The target was the macrophage migration inhibitory factor homolog of Trichuris trichiura: MPIFTFSTNVPSENISVDFLKSTSKLIAGMLGKPESYVAVHINGGQKITFGGTDAPAGFGQLLSLGGVGGEKNRSHSAKLFKHLTDGLGIPGNRMYINFVDMRGSDVGYNGSTF

The starting design was an 82-residue minibinder: SRAAQRRAVLETMDIVKEAFVALLYGFRGQHNVLVELKAASGGLRRRRIEQAIDALEREKDGRRAEYEARQARLQAELDALS

Modelled complex:
């Protein structure tokens, strides 16, 4: 059940479905989770400032049932930031990603929980 | 050392957590199959599948309680080493 959400002022037309798919594969691989449970939402064209300016920036979250926390997040951050910088052109010092470890009982899916 | 003891407890907590998360994915897979079988079934077969889903959920709840108790004991060990 990894969920990645990301909002950015990068124009929506610069964010392809192929980039969403490559982001999904990255997340499944780095967390060791089945891709069939991965959801990715990248919201482009948003009104955002970072450090008081409107230069390219973004922020988001990676929610997961395990596989995040502590030392693991350093590796995840390195991979995610490189992927977003390479694909969207956002400098690493103009992004935030919040890593959230979820409890199965707090994750609804198909009318029940994990 | 105390530091080595703390690292061992933290590593154990992580391993126990990862094993429980793997179990949750297993329960999810079984639940998915049963829901599909229920949708294709009626009468007594459907009712028996509903009972199987309820039993699966009860088993999952029991495993979660065991996991939480294990983690609480490990957390207490960690706190004692502070």
């Amino acid at each position: 059940m990894p969920i990645f959400t990301f909002s950015t002022n990068v124009p929506s037309e610069n964010i392809s479905v192929d980039f969403l798919k490559s982001t999904s594969k990255l997340i499944a691989g780095m967390l060791g989770k089945p891709e069939s449970y991965v959801a990715v939402h990248i919201n482009g064209g948003q009104k955002i400032t970072f450090g008081g300016t409107d230069a390219p920036a973004g922020f988001g979250q990676l929610l997961s049932l395990g596989g995040v926390g502590g030392e693991k997040n350093r590796s995840h951050s390195a991979k995610l930031f490189k992927h977003l910088t390479d694909g969207l052109g956002i400098p690493g010092n103009r992004m935030y990603i919040n890593f959230v470890d979820m409890r199965g009982s707090d994750v609804g899916y198909n009318g029940s929980t994990f | 050392s105390r530091a080595a003891q703390r690292r061992a407890v933290l590593e154990t907590m992580d391993i126990v957590k990862e094993a429980f998360v793997a179990l949750l994915y297993g329960f999810r897979g079984q639940h998915n199959v049963l829901v599909e079988l229920k949708a294709a079934s009626g009468g007594l077969r459907r009712r028996r599948i509903e009972q199987a889903i309820d039993a699966l959920e009860r088993e999952k709840d029991g495993r979660r309680a065991e996991y939480e108790a294990r983690q609480a004991r490990l957390q207490a060990e960690l706190d004692a080493l502070s």

The site lay mostly on target loops: Met1, Lys33 and Pro34, Leu65 to Val68, and the tail from Tyr109 to Phe114, with Tyr37, Lys72 and Asp101 alongside. From the binder's first helix, Asp14 and Glu18 paired with target Lys72, and Lys17 with target Asp101, while Val21, Leu24, Tyr25 and Arg28 covered a largely nonpolar patch. From its second helix, Glu57, Lys60 and Arg64 reached the target's tail. Every structure and outcome here was computed, and none was measured.

## K60N

With K60N, predicted affinity fell. Binder Lys60, on the second helix, had rested against target Phe114 and hydrogen-bonded to the backbone of Thr113 and Phe114. The mutant could not be placed reliably on the target. Asparagine is shorter and uncharged, so it probably lacked the reach to hold the tail.

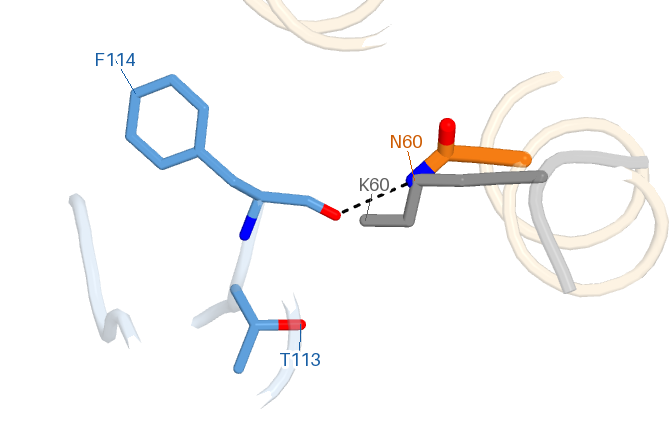
K60N near target Thr113 and Phe114, with the old side chain gray, the new one orange and target residues blue. The close-ups each come from a single predicted structure, whose polar contacts are dashed; the description keeps to bonds found in a majority of the models.

## L24D + Y25V + E57Q

L24D + Y25V + E57Q was computed to be unfavorable. Binder Leu24 had touched target Phe114, and Glu57 had hydrogen-bonded to Ser112. Binder Tyr25 had lain among target Lys33, Pro34, Tyr37 and Phe114, bonding to the backbone of Met1. No dependable binding arrangement emerged for the mutant. Adding a charge and removing a ring plausibly spoiled the nonpolar patch, though the replacements could not be judged separately.

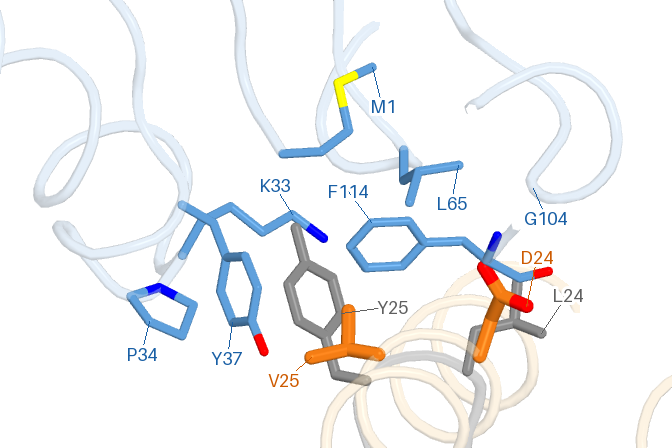
Y25V and L24D, laid onto the earlier design's pose, near target Met1, Tyr37, Leu65 and Phe114.

## K17Y

K17Y left predicted affinity about where it was. Binder Lys17 gave up its salt bridge to target Asp101, but the tyrosine lay against Gly66 and Asp101 and hydrogen-bonded to both. The exchange seemed an even one, and the starting design remained the best design so far.

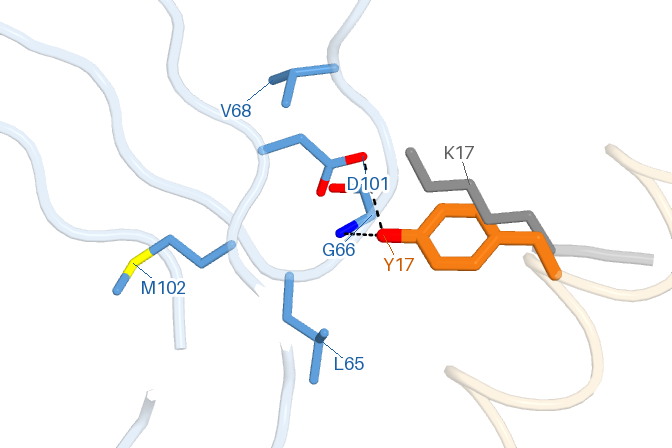
K17Y beside target Gly66 and Asp101.

## Y25K

Predicted affinity fell sharply with Y25K, and the mutant's position on the target became uncertain. Binder Tyr25 had offered a broad ring to target Pro34, Tyr37 and Phe114, plus a hydrogen bond to Met1. Lysine probably filled that space poorly, and would have brought a positive charge close to target Lys33.

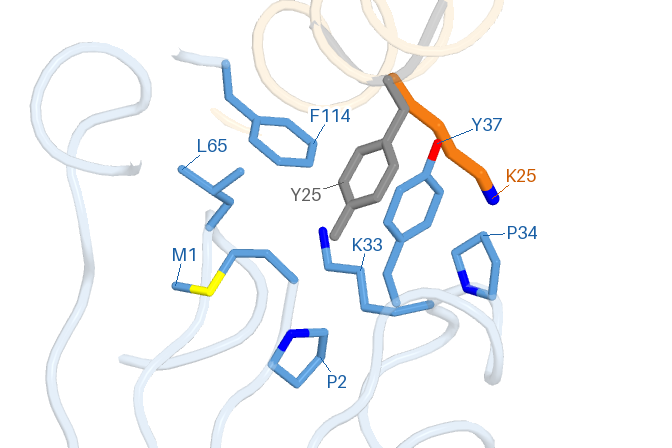
Y25K, laid onto the earlier design's pose, among target Met1, Lys33, Pro34, Tyr37 and Phe114.

## R28M

With R28M, predicted affinity rose. Binder Arg28 had sat among the rings of target Tyr37, Tyr109 and Phe114, hydrogen-bonding to the Thr113 backbone. Methionine lost that bond but kept the ring contacts, and binder His31 and Asn32 gained hydrogen bonds to target Asn110. A flexible, uncharged side chain apparently suited these aromatic surroundings better. This became the best design so far.

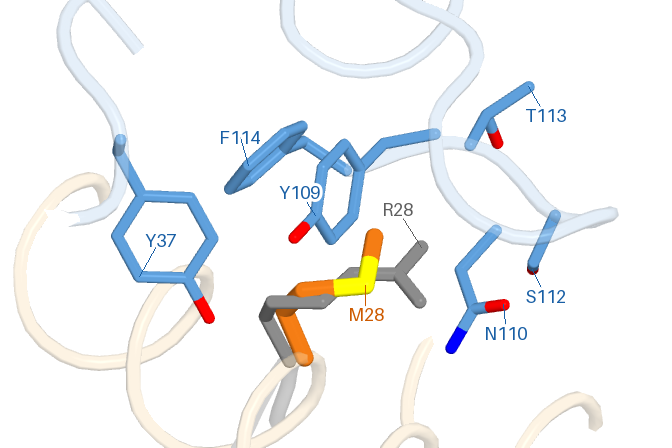
R28M among target Tyr37, Tyr109, Thr113 and Phe114.

## E77R

E77R was computed to be roughly neutral. Binder position 77, far along the second helix, made no lasting contact with the target as glutamate or as arginine, which probably explained why reversing its charge mattered so little. The replacement was not kept.

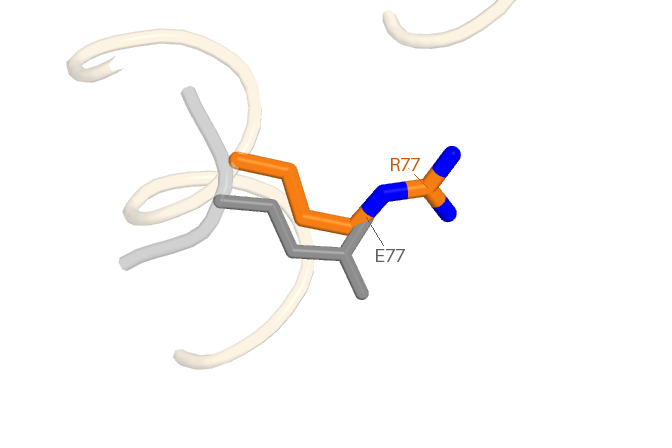
E77R, with no target residue close enough to be drawn.

## Q30R + H31R + E77R

Q30R + H31R + E77R was computed to be favorable. Binder positions 30 and 77 stayed clear of the target. Arg31, like the histidine before it, hydrogen-bonded to the backbone of target Asn110 and touched Ser112, though it no longer lay against Asn110. These contacts did not explain the gain. E77R alone had done little, but the other replacements were not separated. All three were carried forward in the new best design so far.

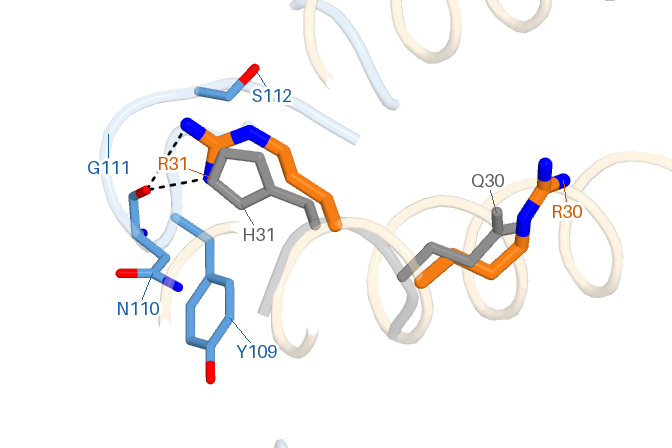
H31R and Q30R near target Asn110 and Ser112.

## D14S + Y25E + G29D

Predicted affinity fell with D14S + Y25E + G29D. Binder Ser14 lost the salt bridge to target Lys72. Glu25 paired with target Lys33 and touched Met1, but gave up the tyrosine's contacts with Pro34, Tyr37 and Phe114. Binder Asp29 hydrogen-bonded to Tyr37, which glycine had only grazed. The new polar contacts apparently could not make up for the combined losses.

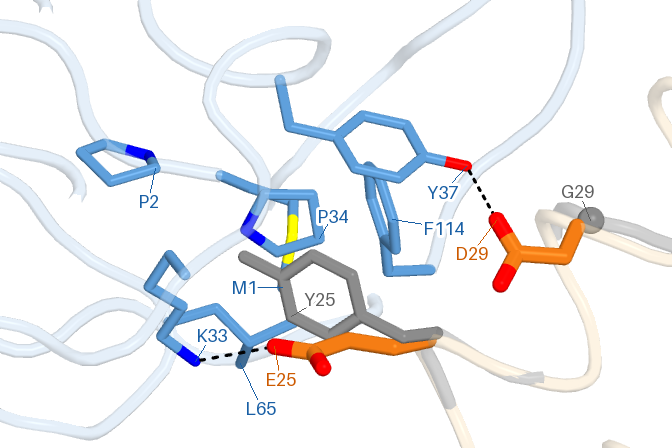
Y25E and G29D near target Met1, Lys33 and Tyr37.

## R31S

R31S was computed to be unfavorable. Binder Arg31 had reached the backbone of target Asn110 and leaned on Ser112. Serine lost the hydrogen bond and merely brushed Ser112, suggesting that it was too short to engage this loop.

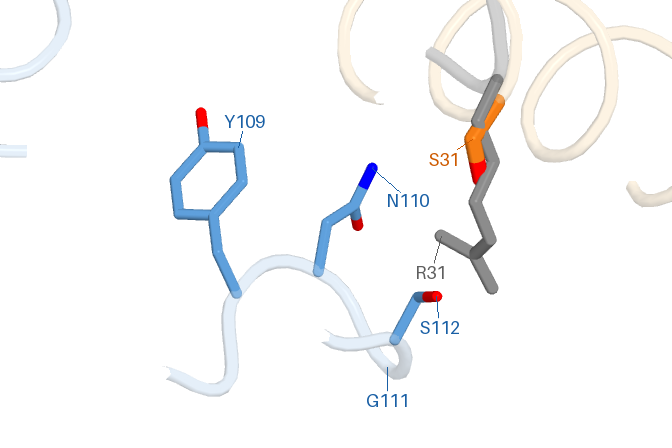
R31S facing target Asn110 and Ser112.

## R31E

With R31E, predicted affinity fell steeply. Binder Glu31 hydrogen-bonded to target Ser112, but the bond to the Asn110 backbone was gone. Arginine can donate a hydrogen bond to a backbone carbonyl, whereas a carboxylate cannot and may be repelled by it. That could explain why glutamate cost more than serine.

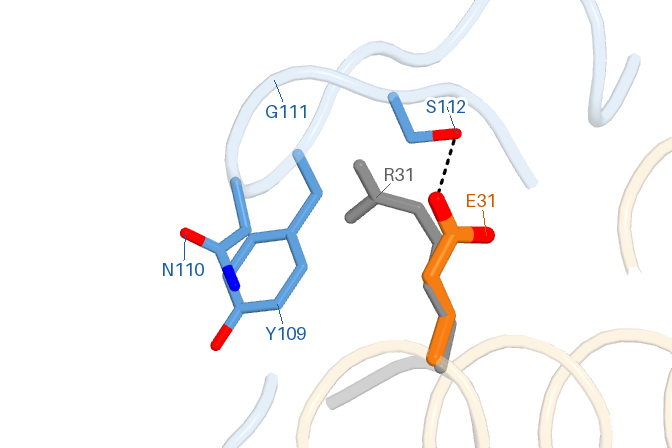
R31E beside target Asn110 and Ser112.

## R64Q

R64Q was computed to be unfavorable. Binder Arg64, on the second helix, had hydrogen-bonded to the backbone of target Phe114, while glutamine made no persistent contact. Binder Lys60 picked up a bond to that backbone, seemingly without compensating. A long, positive side chain appeared to suit the end of the target chain.

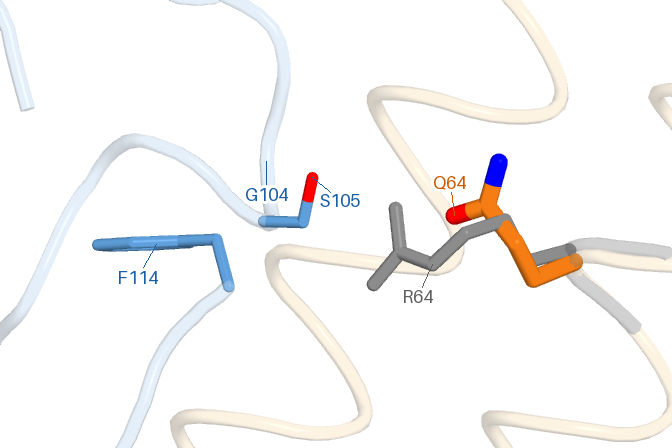
R64Q near target Ser105 and Phe114.

## E18S + M28F + E57Q

E18S + M28F + E57Q brought a large fall in predicted affinity. Binder Ser18 lost glutamate's salt bridge to target Lys72 and its bond to the Gly67 backbone. Phe28 lay along the tail and lost target Tyr37, while Gln57 kept the bond to Ser112.

Elsewhere, binder Lys17 gained contacts with target Leu65, Gly66 and Met102, but binder Leu24, Tyr25 and Asn32 let go of Leu65, Lys33 and Tyr37, respectively. The first helix seemed to have shifted, though no single replacement could be blamed.

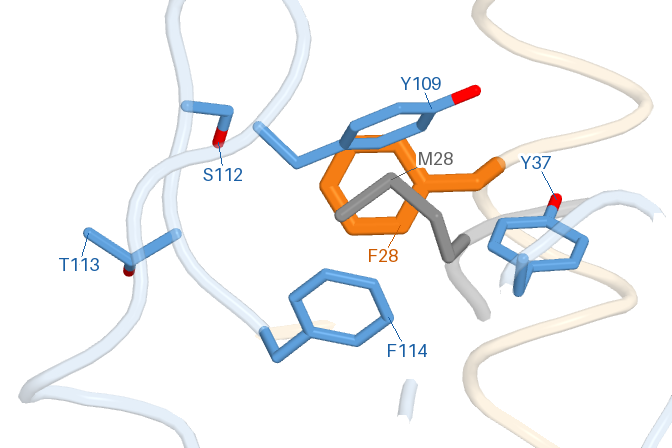
M28F near target Tyr37, Tyr109, Thr113 and Phe114.

## K38A

Predicted affinity was essentially unchanged by K38A. Neither lysine nor alanine at this position on the binder's first helix engaged the target, so there was probably little to lose. Lys38 stayed.

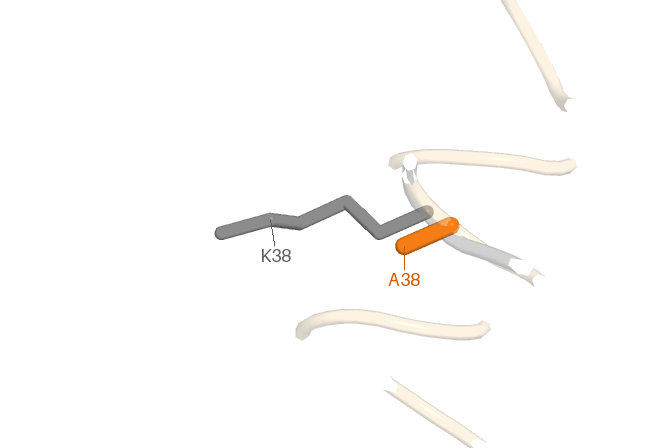
K38A, with no target residue near enough to show.

## E57R

E57R was computed to make little difference. Binder Glu57 had hydrogen-bonded to target Ser112, and arginine found no stable partner. That bond therefore seemed dispensable, although the best design so far kept its glutamate.

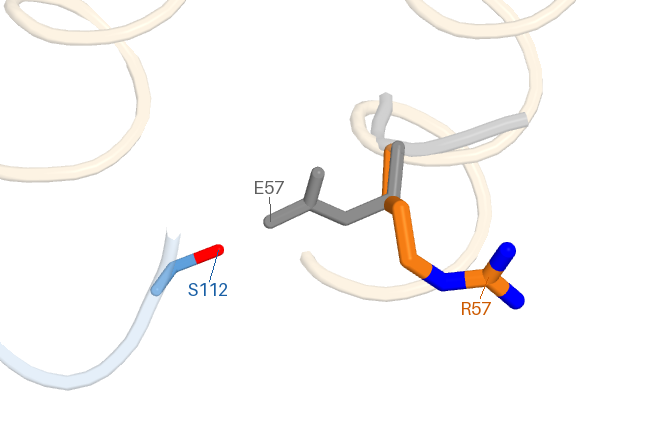
E57R near target Ser112.

## T12E + M28A + R77E

With T12E + M28A + R77E, predicted affinity held about level. Binder positions 12 and 77 were out of contact before and after. Ala28 still touched target Tyr37, Tyr109 and Phe114, and binder Asn32 switched its hydrogen bond from Tyr37 to Tyr109. In this combination, at least, a small side chain seemed enough at position 28. None of these replacements was kept.

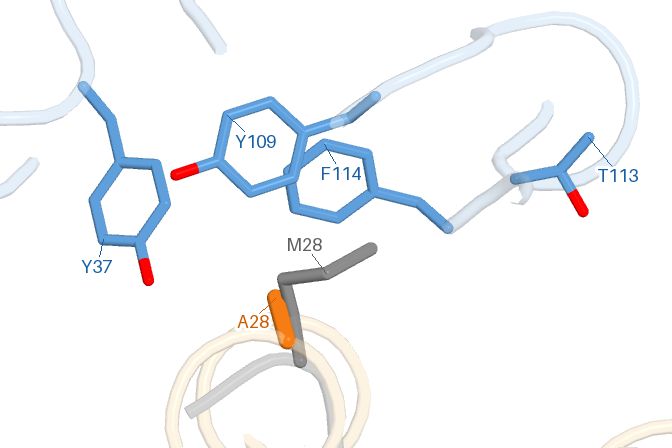
M28A among target Tyr37, Tyr109 and Phe114.

## R31K

Predicted affinity fell with R31K. Binder Lys31 touched and hydrogen-bonded to target Ser112, but missed the Asn110 backbone, as serine and glutamate had. Positive charge alone was apparently insufficient. Arginine and the original histidine both made that backbone bond, perhaps because their flat donor groups were better placed.

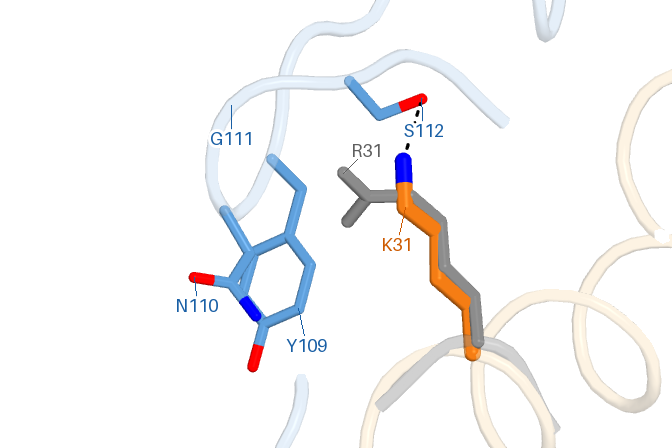
R31K beside target Asn110 and Ser112.

## M28R

M28R, which restored the starting residue, was computed to be strongly unfavorable. Binder Arg28 hydrogen-bonded to the backbone of target Tyr109 and Thr113 and lay against Thr113 and Phe114, but lost methionine's contact with Tyr37. Binder Lys60 also gained a bond to the Phe114 backbone. The added bonds apparently did not repay the cost of placing a charge beside the aromatic cluster.

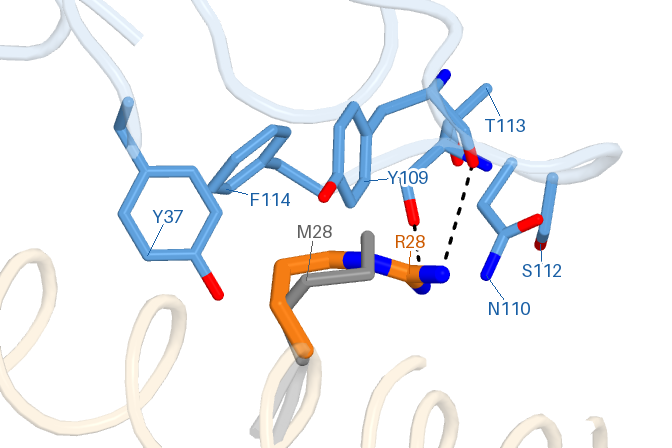
M28R near target Tyr37, Tyr109, Thr113 and Phe114.

## M28L

With M28L, predicted affinity fell markedly. Binder Leu28 kept target Tyr109 and Phe114 but lost Tyr37, and binder Leu24 lost target Leu65. Being nonpolar was evidently not enough. Branched leucine, like bulky phenylalanine, may have fitted poorly in a space that accepted slender methionine or small alanine.

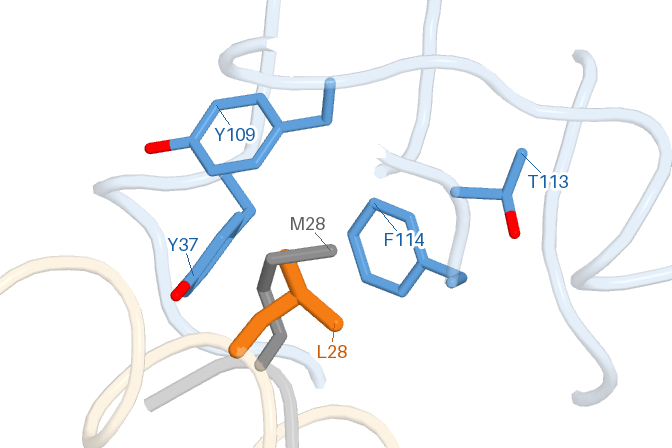
M28L among target Tyr37, Tyr109 and Phe114.

## A22D

With A22D, predicted affinity rose. Binder position 22, on the first helix, had no sustained target contact as alanine or as aspartate. Nearby, binder Glu18 gained a contact with target Gly66. The effect may have been indirect, and the contacts did not settle its cause. The replacement was kept.

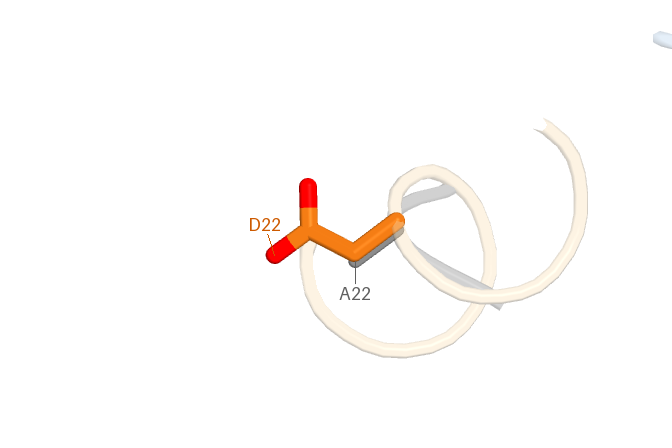
A22D, with no target residue within drawing range.

## The overall best design

The best design overall carried A22D + R28M + Q30R + H31R + E77R: SRAAQRRAVLETMDIVKEAFVDLLYGFMGRRNVLVELKAASGGLRRRRIEQAIDALEREKDGRRAEYEARQARLQARLDALS

Its predicted affinity was far above that of the start, and its interface was modelled with confidence.

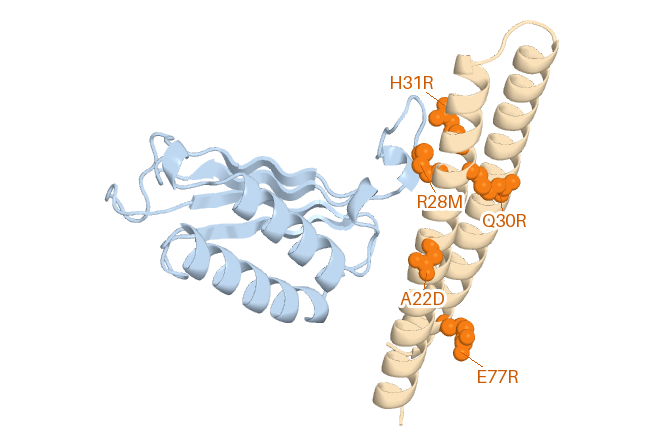
The whole final complex, with the target pale blue, the binder pale orange and side chains that differ from the start as orange spheres.

## What the target wanted

The predictions favored a nonpolar center, with binder Val21, Leu24 and Tyr25 covering target Leu65 and its neighbors. Every mutant that replaced Tyr25 lost ground. At binder position 28, they favored methionine touching target Tyr37, Tyr109 and Phe114 together. Alanine was tolerated in one combination, whereas leucine, arginine and a mutant containing phenylalanine fared much worse.

Around that center, they favored hydrogen-bond donors able to reach the backbone of the target's tail: binder Arg31 for Asn110, and Lys60 and Arg64 for Thr113 and Phe114. Acidic Asp14 and Glu18 opposite target Lys72 looked worth keeping, although each was only replaced alongside other residues. Aspartate was preferred to alanine at binder position 22, while positions 17, 38, 57 and 77 tolerated the replacements tried.

The predictions argued against charge at binder positions 25 and 28, against shortening the side chains at 60 and 64, and against trading position 31's bond to the Asn110 backbone for one to Ser112.